Student: The target is a DUF1849 domain-containing protein from Roseobacteraceae.

Target sequence: MLKTVLSALFILTAQAAAADYATIKSVRATQKGGLWSFTVTISHEDRGWEHFSDAWRVVDKTGKQIAIRELIHPHVDEQPLTRSLSGIDLPDNMKEVGIQVRDTVGGWNPEIKRVPLK

Starting minibinder: MKFTEEEKEKLKEIIALIAKDLAGPDKELSKEELKRFHELAAGIPIEVLKRINNNLSKAWSKGRKEGDLEKFYQEVIKNPELFI

The two are predicted to dock like this:
């Protein structure tokens, strides 16, 4: 980002975008037939194709992506936005996951929402 | 405004995919549908995608207020060209 690769020209753009991370409002984890489903509600000021929340993901304790839910297009009027991802096979001994949300300009919100599995 | 027949078919296809995602709780796009969405979107000018998104959002808002997103979805897939 700014510190490493950007010229002065990018500073203003990056700062404005980085200040507008998508946030997670709630997560519900359910299990059926040994497979997990997640219903995630996010909030973001989607502005259109130039800037919108385009994914959320499930990560393990090390931050490694287990599954991703693409949001594929802007949802300017549908905020907060609730979507589900199903059919996720998780190790039986996994006690929690993290949920992270992405937007097209700022990237992954560095805050990870921890979600117990049970 | 000035789309070839081939371009119109691609636009109709992506409109149906976006409408499916908008139609609510049970309509999760498959891996194949997501791949197809990305293939189509890469070939569509951003201004056209903006217009499609705006047109679908208006219809979605009406369906939401009426409590019938399935009706919204069926109306879109019946005549997707109306949302270009």
């Amino acid at each position: 980002m700014l510190k490493t690769v950007l010229s002065a020209l990018f500073i203003l753009t990056a700062q404005a975008a980085a200040a507008d991370y998508a946030t997670i409002k709630s997560v519900r984890a359910t299990q059926k037939g040994g497979l997990w489903s997640f219903t995630v509600t996010i909030s973001h000021e989607d502005r259109g194709w130039e800037h919108f929340s385009d994914a959320w993901r499930v990560v393990d304790k090390t931050g490694k992506q287990i599954a991703i839910r693409e949001l594929i297009h802007p949802h300017v009027d549908e905020q907060p936005l609730t979507r589900s991802l199903s059919g996720i096979d998780l190790p039986d001994n996994m006690k929690e996951v993290g949920i992270q949300v992405r937007d097209t300009v700022g990237g992954w919100n560095p805050e990870i929402k921890r979600v117990p599995l049970k | 405004m000035k789309f070839t027949e081939e371009e119109k078919e691609k636009l109709k296809e992506i409109i149906a995919l976006i409408a499916k995602d908008l139609a609510g709780p049970d309509k999760e796009l498959s891996k194949e549908e997501l791949k197809r969405f990305h293939e189509l979107a890469a070939g569509i000018p951003i201004e056209v995608l903006k217009r499609i998104n705006n047109n679908l959002s208006k219809a979605w808002s009406k369906g939401r207020k009426e409590g019938d997103l399935e009706k919204f979805y069926q109306e879109v897939i019946k005549n997707p060209e109306l949302f270009i």

Tutor: All structures here, and the direction of every change in binding, are computed predictions that no measurement has confirmed.

Student: What does F37L/I46W/K50R do to the binder?

Tutor: It comes out far behind in the prediction. In the parent, the best design so far, F37 in helix 2 and I46 in helix 3 rest against target W49, with F37 also touching target I72. Binder K50 forms a salt bridge with target E50. The variant cannot be placed reliably, and no single substitution can be blamed.

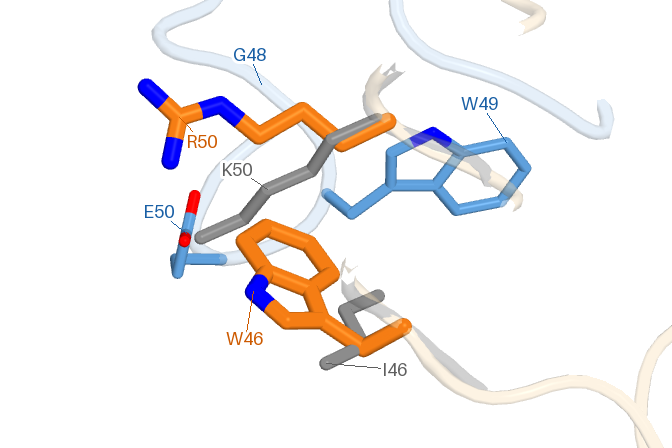
K50R and I46W laid onto the parent's pose, with old side chains gray, new ones orange, and target G48, W49 and E50 blue. The close-ups each come from a single predicted structure, whose polar contacts are dashed; the description keeps to bonds found in a majority of the models.

Student: And D21Y/L34K?

Tutor: The predicted effect is strongly negative. D21, in helix 1, forms salt bridges with target R69 and R83 and hydrogen bonds with target H73 and H75, while L34 touches target E70. No dependable binding mode emerges, plausibly because tyrosine lacks the charge that suits those arginines, though L34K may contribute.

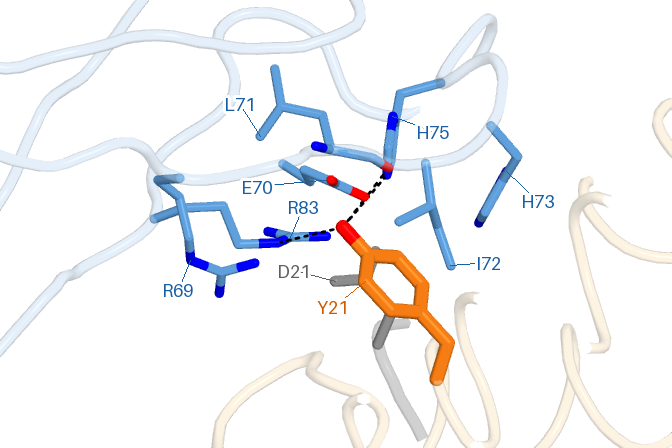
D21Y among target R69, H73, H75 and R83.

Student: How does D21F/K50W fare?

Tutor: It is much less likely to bind, by the model, and its placement is uncertain. Both substitutions trade a salt-bridging side chain for a bulky, neutral ring, which probably leaves target R69, R83 and E50 without their partners.

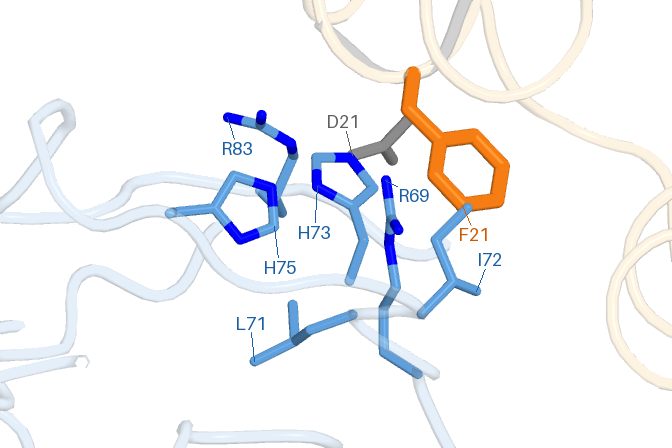
D21F laid onto the parent's pose, near target R69, H73, H75 and R83.

Student: What about E28S/L49M?

Tutor: That is inferior by the score. Binder loop residue E28 lies against target L85 and hydrogen-bonds to target S86, whereas the shorter serine only grazes target R69 and S84. In helix 3, M49 retains leucine's packing and backbone hydrogen bond with target W49, so E28S is the likelier cause.

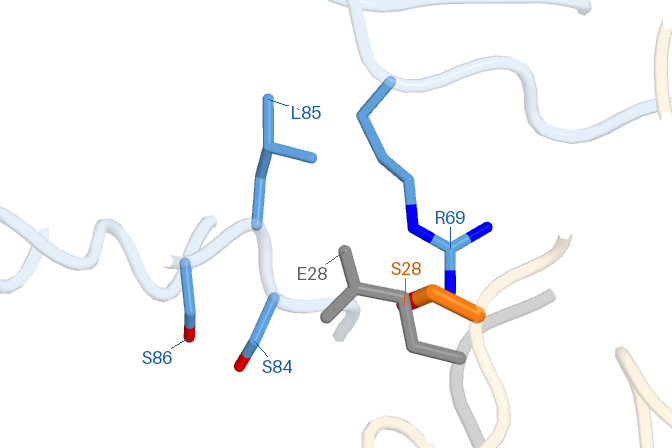
E28S beside target R69, S84, L85 and S86.

Student: The next step is I18F/E28Q/K50V.

Tutor: It comes out behind in the prediction. F18, in helix 1, reaches target W49 as well as H73, and binder K27 gains a backbone hydrogen bond to target R69. But Q28 loses the bond to target S86, and V50 exchanges the salt bridge for contact with target W49. The losses seem to outweigh the gains.

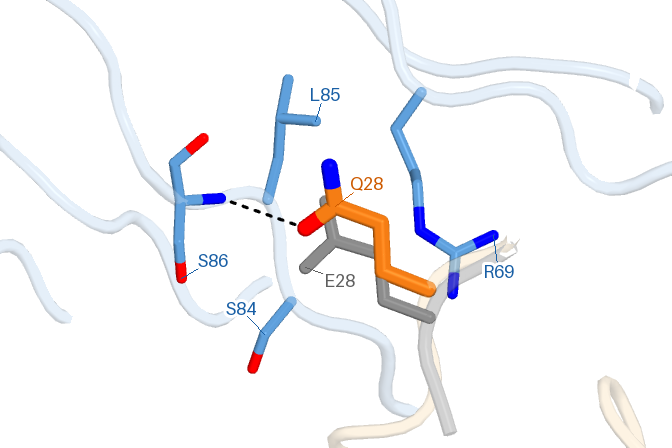
E28Q beside target R69, S84, L85 and S86.

Student: What happens with D21G/K50L?

Tutor: The predicted effect is very negative, with no trustworthy placement. The salt bridges of binder D21 and K50 are again impossible. Since glycine adds no bulk, crowding alone is unlikely to explain the results at position 21; glycine may also loosen the helix.

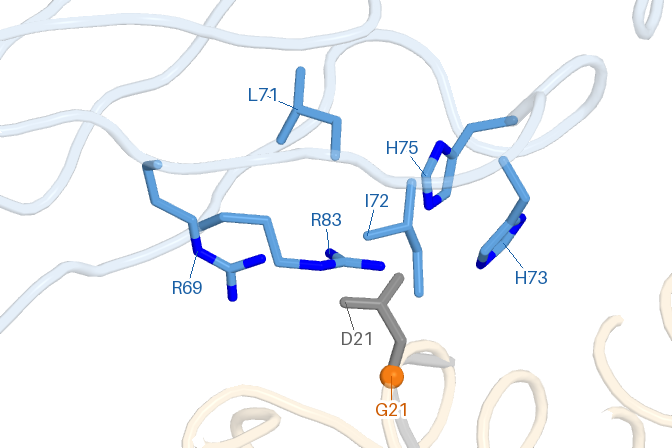
D21G laid onto the parent's pose, near target R69, H73, H75 and R83.

Student: And L40I/I46L/N53L?

Tutor: This comes out ahead in the prediction and becomes the parent. In helix 3, N53's hydrogen bond to target H73 gives way to leucine packing against target W49, H73 and P74, rings that should suit a nonpolar side chain. L46 still touches target W49, and position 40 has no lasting contact either way. N53L is the plausible contributor, but it is not isolated.

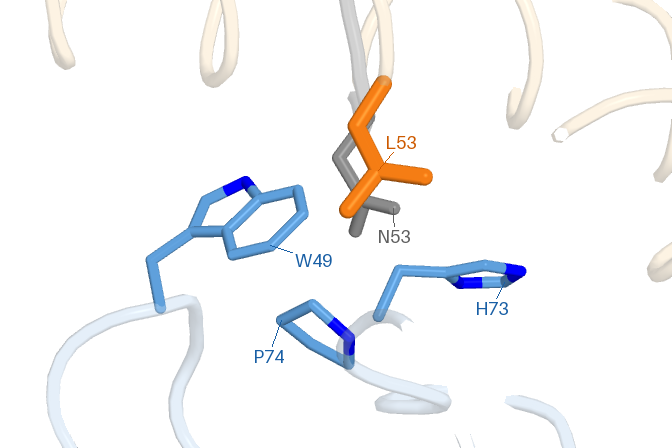
N53L with target W49, H73 and P74.

Student: What does A41K/N54S do?

Tutor: The predicted effect is positive, so both carry forward. In helix 2, K41 reaches target W49, which alanine does not; lysine's long hydrocarbon stem can lie along an aromatic ring. Meanwhile binder K50 loses a contact with that tryptophan. Position 54 has no regular partner before or after, though an indirect contribution is possible.

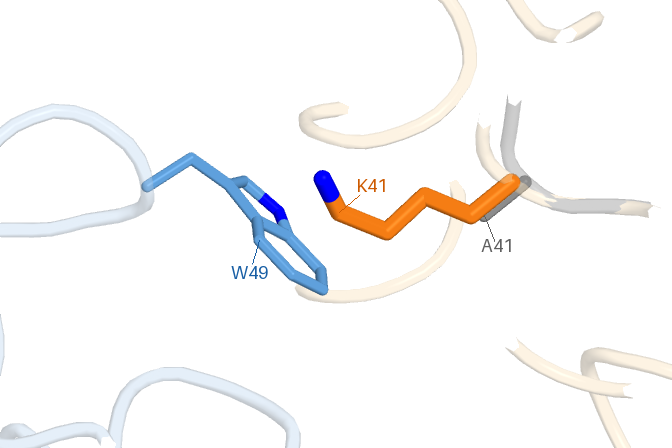
A41K with target W49.

Student: How about G24F/L53Q?

Tutor: It is about level in the prediction, so the parent stays. Q53 touches target W49 and P74 just as leucine does, and loop position 24 remains unengaged. Binder D21 and E28 lose hydrogen bonds to target H75 and S86, perhaps offset by new contacts from binder P25 and E28 to target R69.

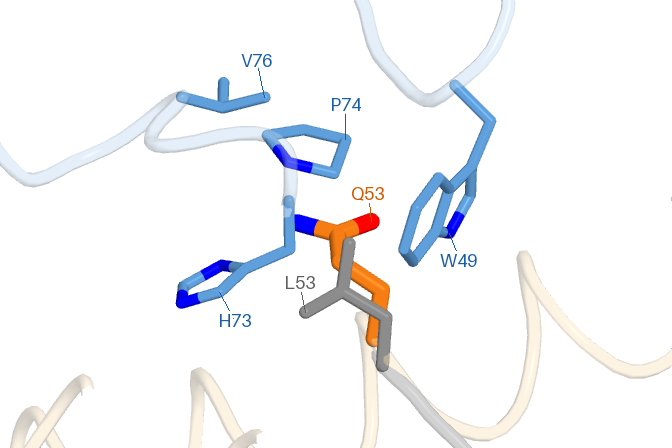
L53Q with target W49, H73, P74 and V76.

Student: And I18H/L53Y?

Tutor: This variant is less likely to bind, by the model. Both positions lose contact with target W49. H18 still touches target H73, while Y53 lies against target P74 and V76 and bonds to the latter's backbone. Uncovering the tryptophan may be the cost, along with binder D21's lost bond to target H75.

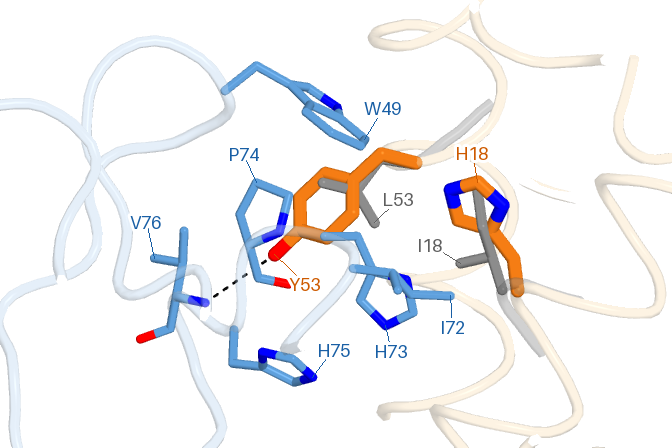
L53Y and I18H with target W49, H73, P74 and V76.

Student: What comes of P25D/H38N?

Tutor: It is inferior by the score. H38, in helix 2, hydrogen-bonds to target E70, which the shorter asparagine hardly reaches. Position 25 only skims the target around S84 in either form, but removing proline may make the binder's loop floppier.

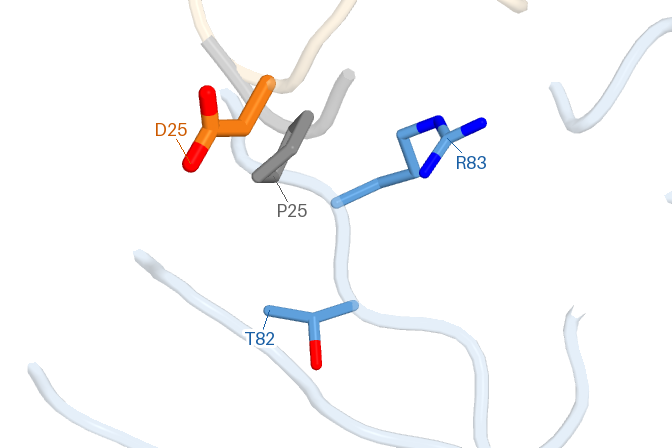
P25D near target T82 and R83.

Student: Then L22Y/H38N/W60K?

Tutor: The predicted effect is negative. Y22, in helix 1, maintains contact with target H73, and N38 this time keeps the bond to target E70. In helix 3, K60 replaces tryptophan's packing against target E78 with a salt bridge. These contacts do not explain the decline.

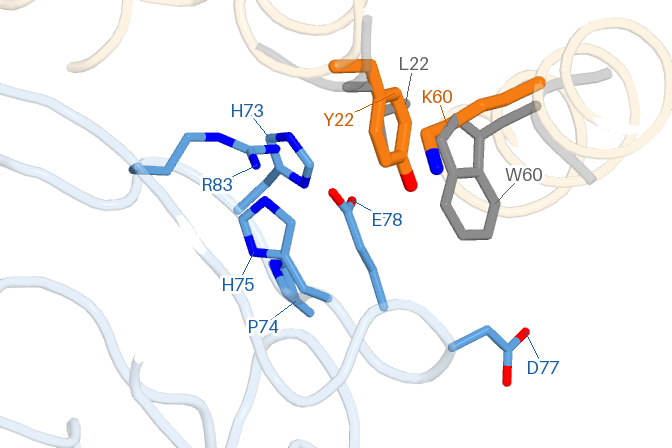
L22Y and W60K with target H73, D77 and E78.

Student: Where does E28D/L34V/L49D land?

Tutor: Far behind in the prediction. D28 keeps its charge but pairs with target R69, abandoning the target strand from S84 to S86. V34 touches target E70 and now I72, which binder D21 no longer contacts. D49 retains leucine's contacts with target W49, although burying a charge beside that ring could be costly.

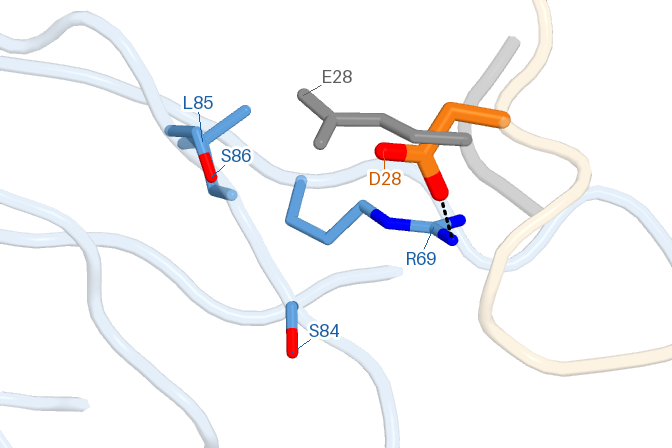
E28D beside target R69, S84, L85 and S86.

Student: What about G63A/P80A?

Tutor: It is superior by the score and becomes the parent. Neither position, in helix 3 and a loop respectively, holds a target contact before or after. Elsewhere, binder K27 gains a backbone hydrogen bond to target R69 and leans against target R83, despite their like charges. Alanine may steady the helix better than glycine, but the contacts give no direct explanation.

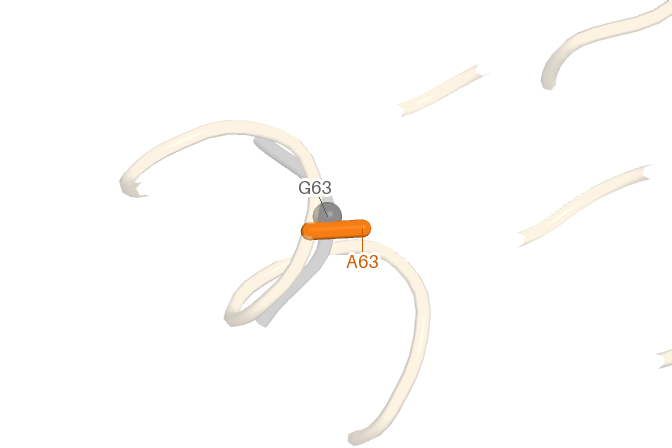
G63A, with no target residue near enough to draw.

Student: How does D21Y/L34V compare?

Tutor: By the model, it is far less likely to bind. Y21 still touches target I72 and H73 and bonds to target H75, but the salt bridges to both arginines vanish. Binder I18 and L22 also lose target H73. V34 preserves contact with target E70, which points to the missing carboxylate as the main problem.

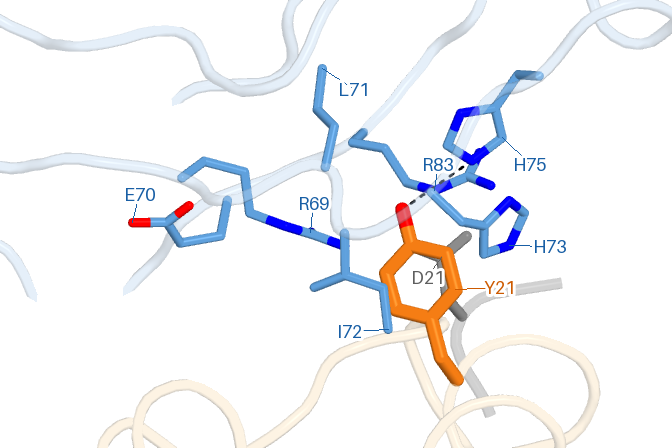
D21Y among target R69, I72, H73, H75 and R83.

Student: And L49K/R64K?

Tutor: The predicted effect is roughly neutral, and the parent is kept. K49 makes leucine's contacts with target W49, presumably because its stem can pack and the backbone bond needs no particular side chain. In helix 3, K64 drops arginine's hydrogen bond to the backbone of target D77, with little apparent cost.

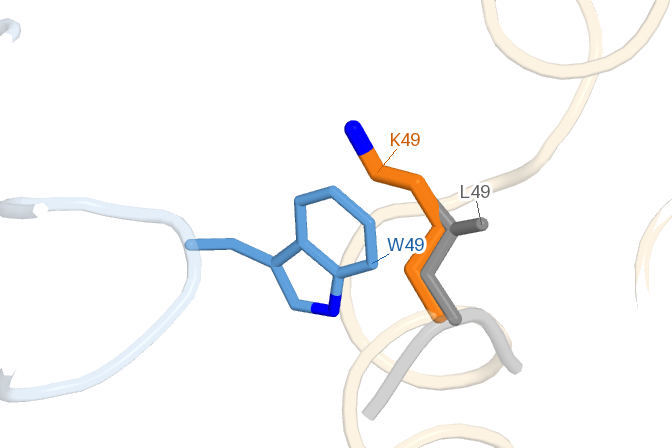
L49K with target W49.

Student: What does I18L/L22I/L53M give?

Tutor: A design that is markedly inferior by the score. L18 and I22 keep touching target H73, L18 adds target I72, and M53 swaps target P74 for H73 while keeping W49. Binder D21, however, loses its bonds to target H75 and R83. Even conservative substitutions nearby may nudge that aspartate out of place.

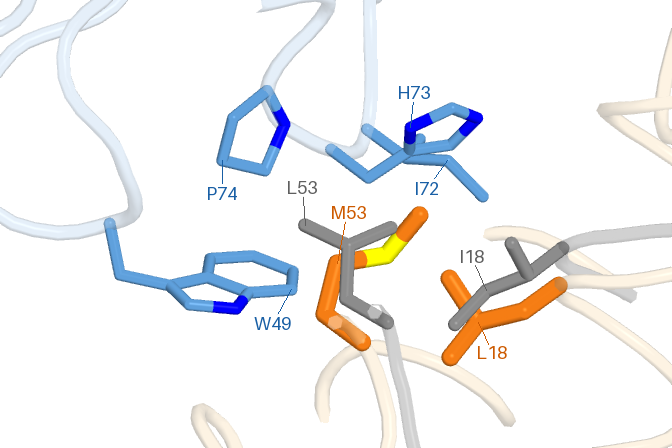
L53M and I18L with target W49, I72, H73 and P74.

Student: How about E28L/H38F/L53R?

Tutor: It falls far behind in the prediction. R53 gains hydrogen bonds to target H73 and P74 and a salt bridge with target E78. Yet the nonpolar L28 and F38 give up the hydrogen bonds to target S86 and E70, and binder W60 and R64 lose target D77. The arginine's gains apparently cannot compensate.

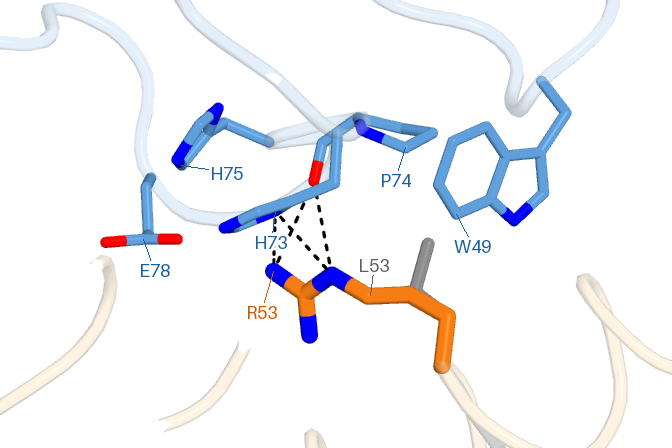
L53R with target W49, H73, P74 and E78.

Student: And E28K/F37L/L53W?

Tutor: The predicted effect is strongly negative. K28 loses target L85 and S86, L37 loses target W49, and W53 trades target P74 for H73. The binder shifts, and its D21 no longer hydrogen-bonds to target H73. Charge reversal and the altered bulk around target W49 could each contribute.

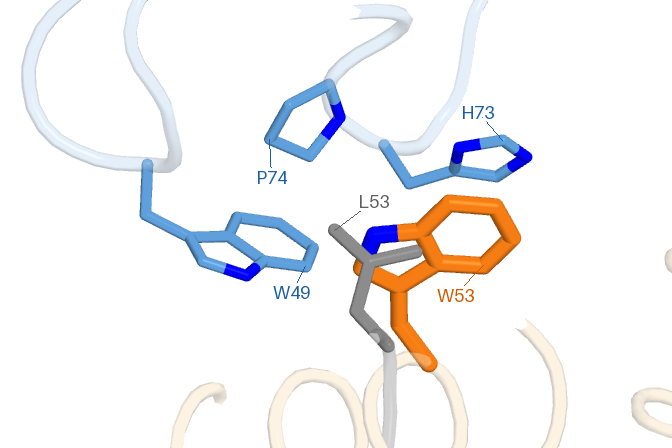
L53W with target W49, H73 and P74.

Student: Which design is best overall?

Tutor: The parent produced by the G63A/P80A step. It carries L40I/A41K/I46L/N53L/N54S/G63A/P80A and comes out far ahead of the start in the prediction, with a confidently modelled interface.

Final sequence: MKFTEEEKEKLKEIIALIAKDLAGPDKELSKEELKRFHEIKAGIPLEVLKRILSNLSKAWSKARKEGDLEKFYQEVIKNAELFI

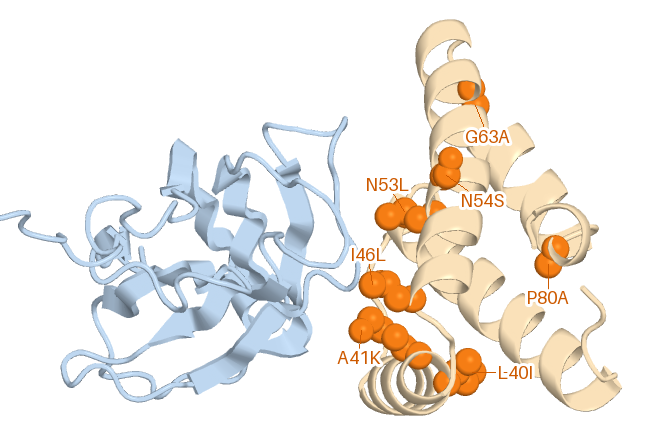
The final complex, with the target pale blue, the binder pale orange, and side chains that differ from the start as orange spheres.

Student: So what does this target want from a binder?

Tutor: The predictions favor an aspartate at binder position 21, pairing with target R69 and R83 and bonding to target H73 and H75. They also favor glutamate at 28, long enough to reach target L85 and S86, and histidine at 38 for target E70. Around target W49, they prefer a hydrocarbon cradle of binder F37, K41, L46, L49 and L53, with binder K50 pairing with target E50. Binder I18 and L22 cover target H73, and binder W60 lies against target D77 and E78.

They argue against replacing binder D21 or E28, removing the charge at 50, or putting a large aromatic, methionine or arginine at 53. Lysine at 49 and glutamine at 53 appear tolerated. Because every step combines substitutions, these preferences for individual positions remain inferences.